Side-chain edits in a minibinder against a DUF4440 protein

The starting design is a 72-residue minibinder that lies against a DUF4440 domain-containing protein from Hyphomicrobiales, mainly through its first strand, the following loop and its first helix. None of these binders has been made or assayed, so all structures and binding outcomes are predictions.

Target sequence: MYRRTAGLFLFTTLILATLPAAAQSDDTVRDRIEALHGNAEGFAEPFRRLADAMRDGDAVRIAELCDYPLRVNANGESYDVQTAEDFVNNFDALLMQETRDAIAAQSYGALFVNSDGVMLADGAVWMSAVCDDDDCSTSHWAVIGINN

Starting binder sequence: MNVPPLPFDFGGVKGKLHQEGDLVYIRAVKEPDVPEEEALILLEFVIRRLLKMYPGLREEEIVVEMYDEDDV

The two are predicted to dock like this:
Amino acid sequence: MYRRTAGLFLFTTLILATLPAAAQSDDTVRDRIEALHGNAEGFAEPFRRLADAMRDGDAVRIAELCDYPLRVNANGESYDVQTAEDFVNNFDALLMQETRDAIAAQSYGALFVNSDGVMLADGAVWMSAVCDDDDCSTSHWAVIGINN
Amino acid sequence: MNVPPLPFDFGGVKGKLHQEGDLVYIRAVKEPDVPEEEALILLEFVIRRLLKMYPGLREEEIVVEMYDEDDV
């Protein structure tokens, strides 16, 4: 088992630099989603719907945008939420107001994208393209993880 | 200042925080397919969030321990 210690110098390299926080253009984000995941055109509506639902505090609409089982980190604990009904019934415990506000304010051009998906609000929410069938001939974008 | 054991799951790197004395440890496990460079970038976002949540915490008080999932 390897153990790595990182400290002050990691933060000096991140200070104000400004790294991915510099406003990427919407085109840069779209191209990166397409290159790593495909279906970038299909991401925009789920992203907008999520932001609107978070702004409204609409537990049902948010739950409809999630993939289950859903990993939620909240209150010092990790949960695997099995159904949309469980998410709605436990909404205030699973999704903090600060997280909802951050997602509602997320701009498309500031998204971070890697091979595992699209990260919103500095890691508070992760979205991924989820296969609709065994062949993944079609897919839809959904929330796959929440970190409050 | 007390930092609770906050769990996180950041696309291929997951773990939690652990405060011991004056130090806050970020204990993370990365999936085998995640490059170490990418894992470090993801942990920088974790650190950024932590410093926003706890303004009295200094970056020199944060220790990162990262393990490969295959090595655990």

On the binder's first strand, P7 rests against target N73, G76 and E77, while D9 pairs with target R71. Binder F10, in the loop, sits among target M119, D122, G123, W126 and N147. Along the binder's helix, I41, L42 and F45 gather around target F112, E38 meets target N114, and R49 reaches target D122 and N147. Each design below edits the working design, meaning the best one so far.

True or false: the D9->I variant is predicted to outperform the working design in binding the target. False, it is predicted to underperform. Binder D9 forms a salt bridge with target R71 and a backbone hydrogen bond with target N147. With isoleucine, the binder cannot be placed reliably, plausibly because a hydrocarbon side chain offers the arginine no charge partner. D9 stays.

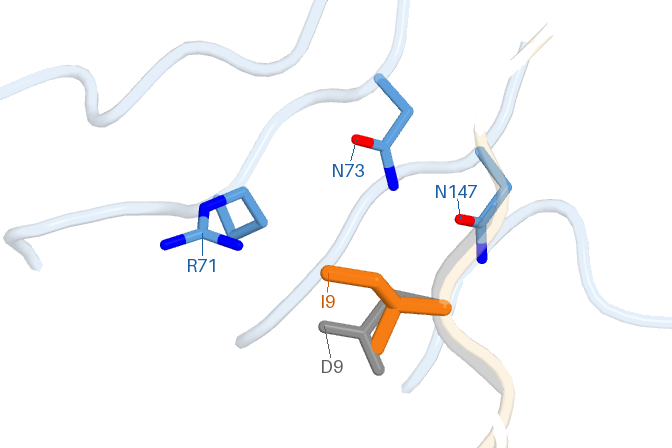
D9->I near target R71, N73 and N147, with the old side chain gray, the new one orange and target residues blue. In every panel, a dashed line is a polar contact in that particular model; the text counts only contacts that most of the models share.

Consider I47->W/E65->Y. Does it raise, lower or preserve predicted binding? It lowers it. Binder I47, on the helix, lies against target F11, and binder E65, on the fourth strand, forms a salt bridge with target R3. The variant has no dependable bound structure. Added bulk or lost charge could be responsible, but the effects cannot be separated. Both edits are dropped.

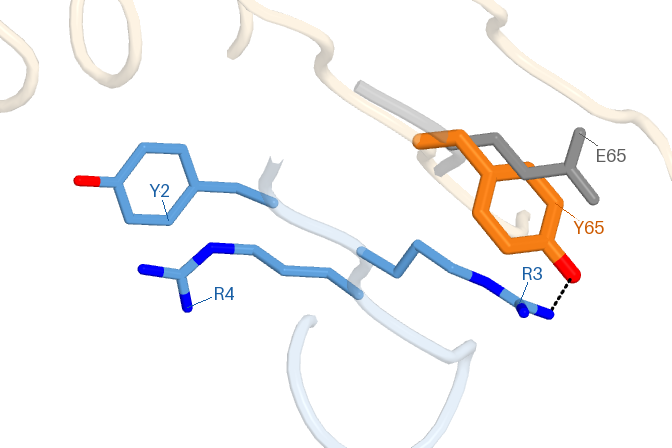
E65->Y beside target Y2, R3 and R4.

Is predicted binding gained or reduced with L6->A? It is gained. Binder L6, on the first strand, has no consistent target contact, and alanine only grazes target G76. A smaller side chain may let the strand settle more easily, though so faint a contact explains little. A6 enters the working design.

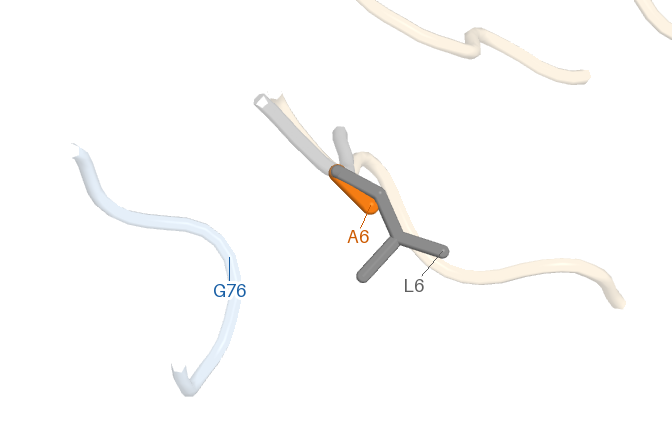
L6->A with target G76.

Where does R49->I stand relative to the working design in predicted binding? Far behind it. Binder R49 leans on target D122 and hydrogen-bonds to the backbone of target N147. Isoleucine is shorter, uncharged and has no side-chain donor, which probably explains why no convincing complex emerges. R49 is retained.

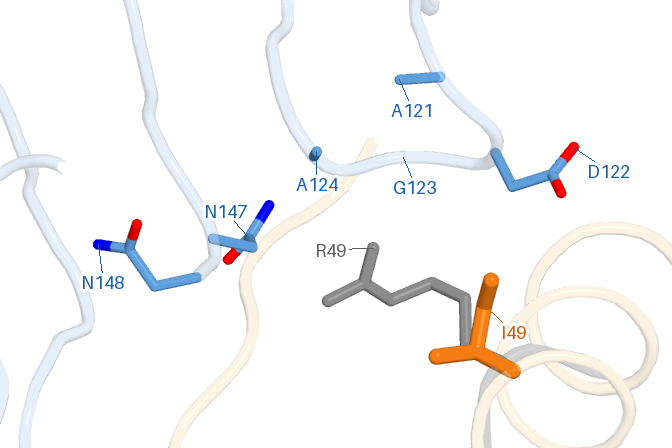
R49->I laid onto the earlier design's pose, near target D122, N147 and N148.

True or false: Y67->W is expected to bind better than the working design. False, the two roughly tie. On the binder's fourth strand, Y67 skims target T5, whereas tryptophan rests on target M1. Elsewhere, binder E59 loses contact with target T13 and L14, so gain and loss may cancel. The edit is not kept.

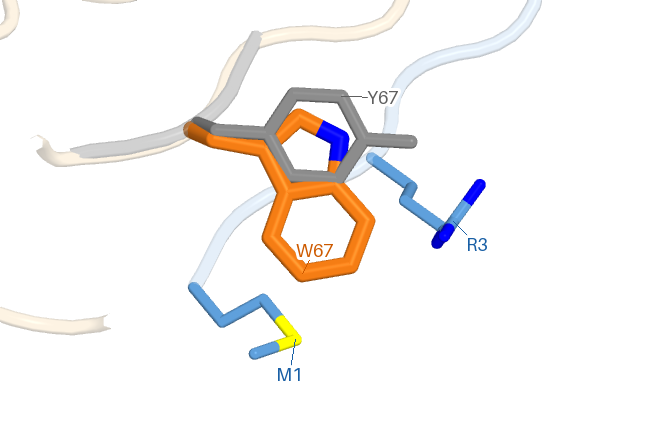
Y67->W near target M1 and R3, with the old binder laid onto the new pose.

Consider E38->Y. Does it raise, lower or preserve computed binding? It lowers it sharply. Binder E38 touches and hydrogen-bonds to target N114. Removing its charge might look helpful, since it starts out near the acidic target D116, yet the tyrosine variant has no reliable placement. The large ring may fit poorly at this point on the helix. E38 stays.

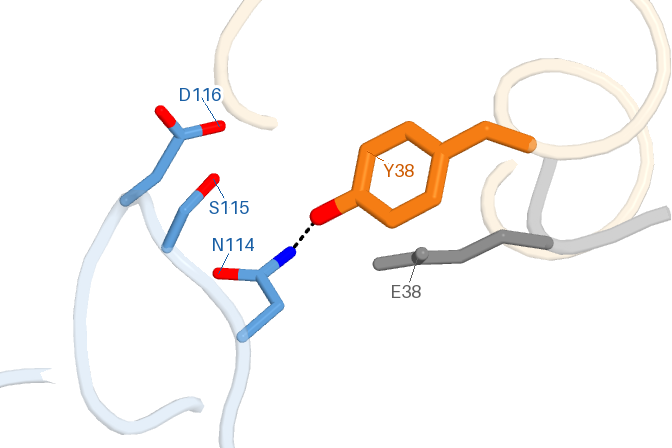
E38->Y beside target N114, S115 and D116.

Is modelled binding gained or reduced with K52->R? Neither, it is about unchanged. Lysine and arginine at this binder helix position both form a salt bridge with target D122, suggesting that either positive group serves. The working design keeps K52.

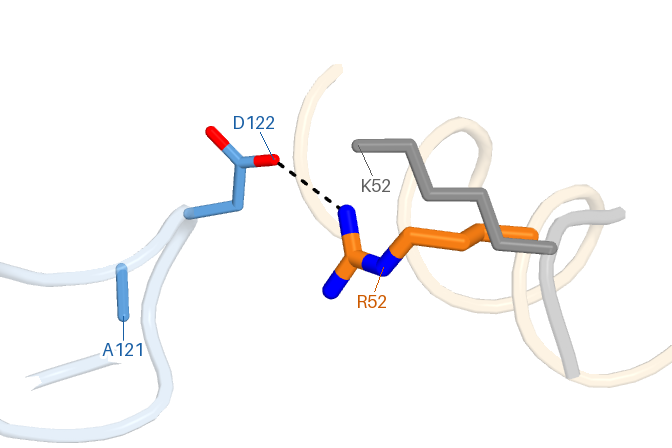
K52->R with target A121 and D122.

Where does G11->K stand against the working design in predicted binding? About level with it. In the binder's loop, G11 only brushes target N114, D116 and W126. Lysine lies along target D116, W126 and I144, and binder R49 gains a hydrogen bond to the backbone of target N148. The cost of ordering a long, flexible side chain may offset these additions. G11 remains.

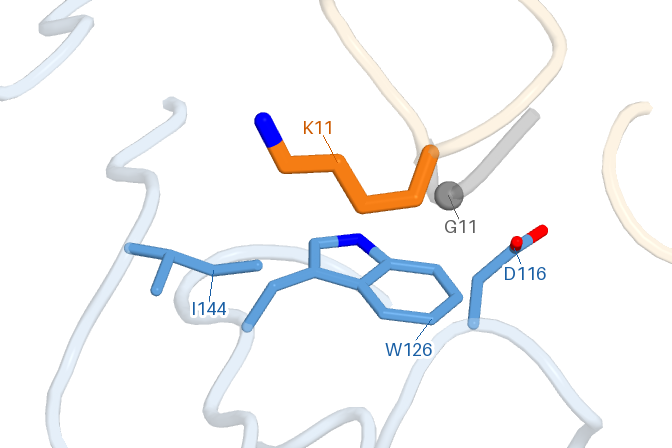
G11->K among target D116, W126 and I144.

True or false: L42->K is predicted to bind better than the working design. False, it falls far short. Binder L42, on the helix, presses against target W126, and with lysine no trustworthy bound arrangement appears. The likely reason is that a charged group would have to shed water to occupy a hydrophobic contact. L42 is kept.

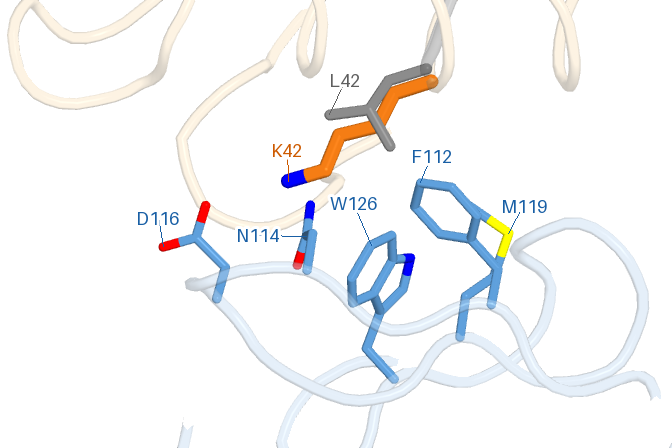
L42->K laid onto the earlier design's pose, near target F112, M119 and W126.

Consider P7->Q/D71->T. Does it raise, lower or preserve predicted binding? It lowers it. Glutamine keeps binder P7's contact with target N73 and hydrogen-bonds to the backbone of target G76, but no longer touches target E77. Binder loop position 71 has no lasting contact in either form. The binder moves, bringing its F8 against target N147 while its F10 leaves target D122 and its E59 leaves target T13 and L14. Losing proline's rigid fit may matter, though neither edit is tried alone. Neither is kept.

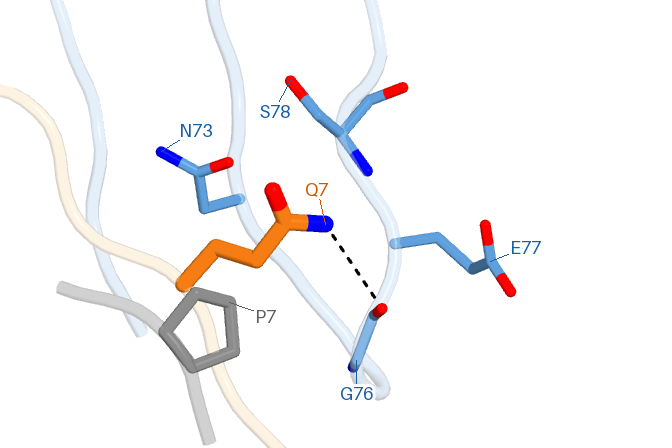
P7->Q beside target N73, G76, E77 and S78.

Is computed binding gained or reduced with F10->Y/M66->L? It is gained, by a large margin. In the binder's loop, tyrosine keeps the ring contacts with target M119, D122, G123, W126 and N147 and adds a hydrogen bond to the D122 backbone. On the fourth strand, leucine gives up binder M66's contact with target Y2. The binder also repositions, so its R49 lies against target N147 and its E38 parts from target N114. A hydroxyl finding a backbone partner is an appealing explanation, but the credit belongs to the pair, and both edits are carried forward.

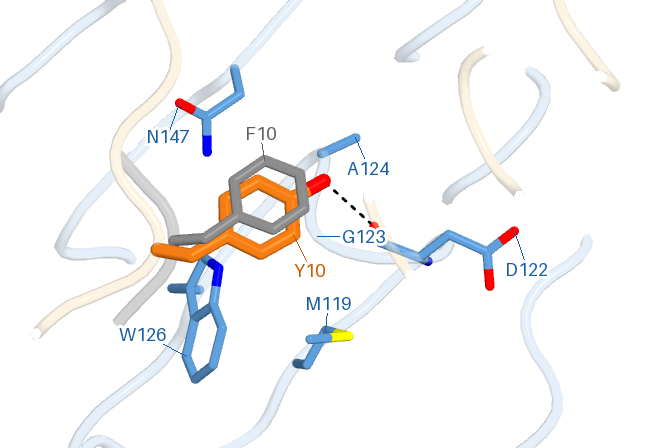
F10->Y among target M119, D122, G123, W126 and N147.

Where does E36->A stand relative to the working design in expected binding? Roughly level. Binder E36, on the helix, makes only glancing contact with target R4, and alanine has no regular partner. Although the binder moves, the glutamate appears to contribute little. The edit is set aside.

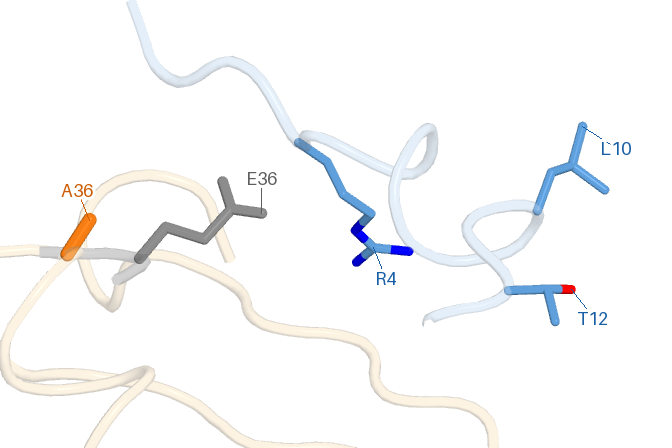
E36->A with target R4, L10 and T12.

True or false: K30->L/R49->D is predicted to outperform the working design. False, it does far worse, with no credible bound structure. Binder K30, on the third strand, has no persistent target contact, whereas binder R49 touches target D122, A124 and N147 and hydrogen-bonds to the N147 backbone. Aspartate would lose that reach and put a negative charge near target D122. This reading agrees with R49->I, although K30->L may also contribute. Both edits are discarded.

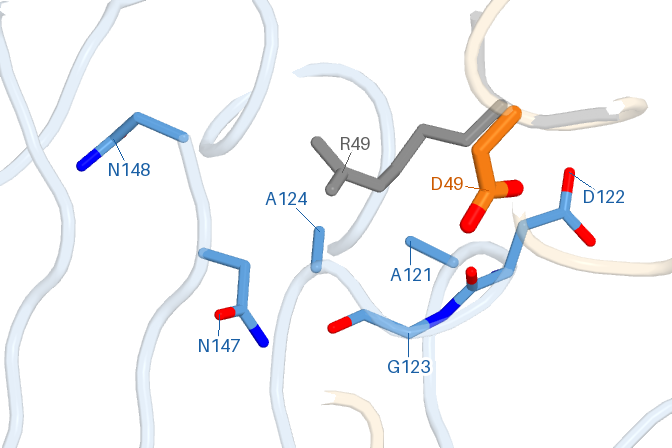
R49->D laid onto the earlier design's pose, near target D122, A124 and N147.

Consider Y67->F. Does it raise, lower or preserve modelled binding? It roughly preserves it. Binder Y67 now has no stable target contact, while phenylalanine meets target M1. Binder I47 and E59 gain contacts with target F9 and L10 respectively, and binder V64 forms a backbone-to-backbone hydrogen bond with target R4. As with Y67->W, new contacts near the target's N-terminus seem to count for little. Y67 stays.

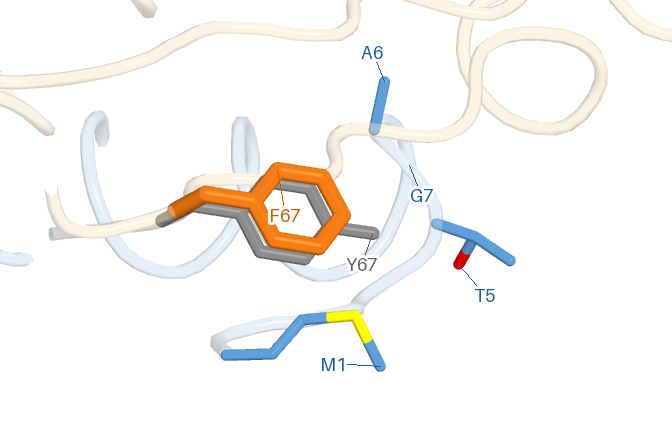
Y67->F near target M1, T5, A6 and G7.

Is predicted binding gained or reduced with G12->S? It is gained. Binder G12, in the loop, already has a backbone hydrogen bond with target D116. Serine keeps it and adds a side-chain hydrogen bond to the same residue as the binder adjusts its position. A small hydroxyl donor suits an aspartate, which may account for the improvement. S12 joins the working design.

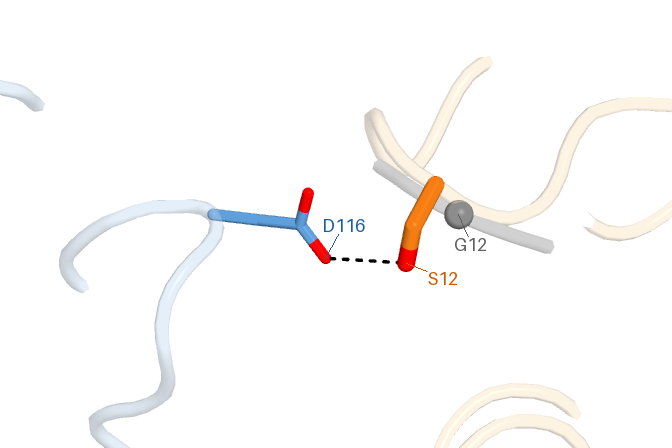
G12->S with target D116.

Where does R48->L stand against the working design in computed binding? About even with it. Binder R48, on the helix, lies against target D122 and forms a salt bridge with it, while leucine only skims target L19 and D122. The bridge appears dispensable, perhaps because binder R49 and K52 still supply positive charge nearby. R48 remains.

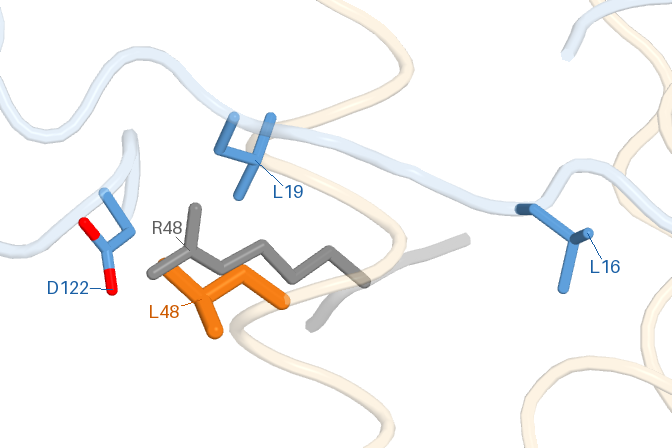
R48->L near target L16, L19 and D122.

True or false: F8->L is expected to bind better than the working design. False, the two come out about equal. The binder shifts, but either residue on its first strand makes only light contact with target N73 and N147, so the aromatic ring seems unnecessary for this interface. The edit is not adopted.

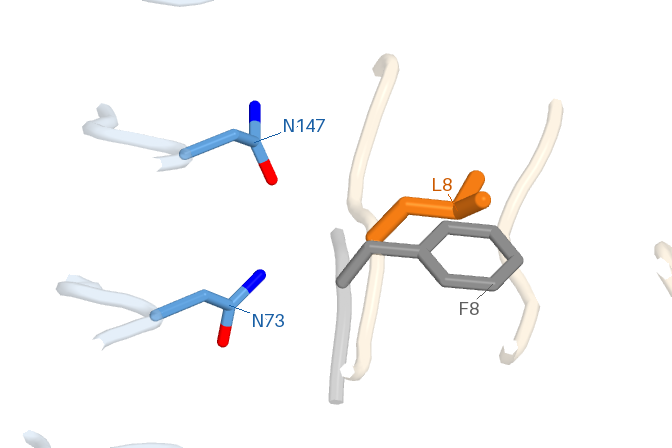
F8->L beside target N73 and N147.

Consider L40->F. Does it raise, lower or preserve predicted binding? It more or less preserves it. Neither residue at this binder helix position holds a contact with the target, even though the binder's placement changes. The larger ring apparently has nothing to engage, and L40 stays.

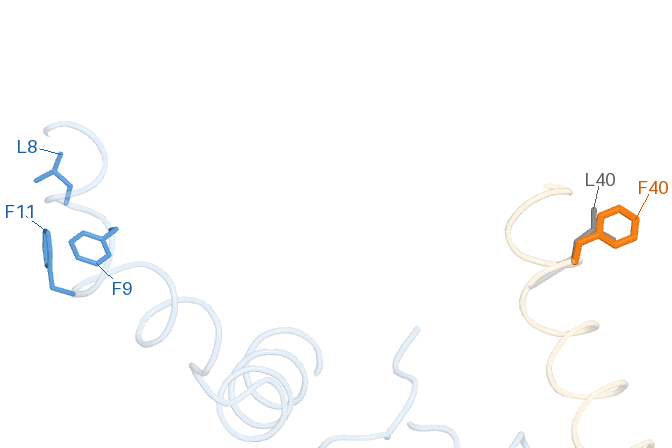
L40->F with target L8, F9 and F11.

The best design of the series carries L6->A/F10->Y/G12->S/M66->L. Its predicted binding is far better than that of the start, and its interface is modelled with confidence.

Final binder sequence: MNVPPAPFDYGSVKGKLHQEGDLVYIRAVKEPDVPEEEALILLEFVIRRLLKMYPGLREEEIVVELYDEDDV

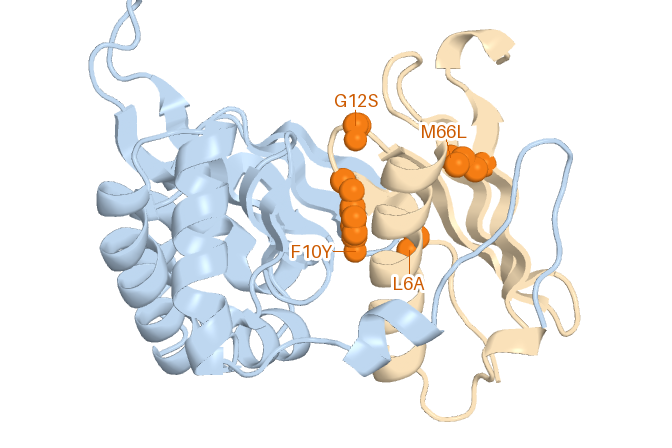
The whole final complex, with the target pale blue, the binder pale orange and the side chains that differ from the start as orange spheres.

The predictions favor a binder that covers the target's hydrophobic F112, M119 and W126 and makes well-placed polar contacts around them. On the binder's helix, this means nonpolar side chains at I41, L42 and F45, plus the long, positive R49 to reach past target D122 to the backbone of N147 and N148. In the binder's loop, they favor a small hydroxyl at position 12 for target D116, and an aromatic ring at position 10, where tyrosine, tried only alongside L66, also bonds to the backbone of target D122. On the first strand, they favor a small residue at 6, an acid at 9 facing target R71 and, less certainly, proline at 7.

Binder position 52 accepts lysine or arginine, and the edits tried at 8, 11, 36, 40, 48 and 67 make little predicted difference, even when they add contacts. The changes the predictions most strongly disfavor are a lysine at hydrophobic position 42, a shorter nonpolar or acidic residue in place of R49, and a bulky tyrosine at 38. They also argue against replacing the acid at 9 with a hydrophobic residue, and against putting large aromatics at 47 and 65 together.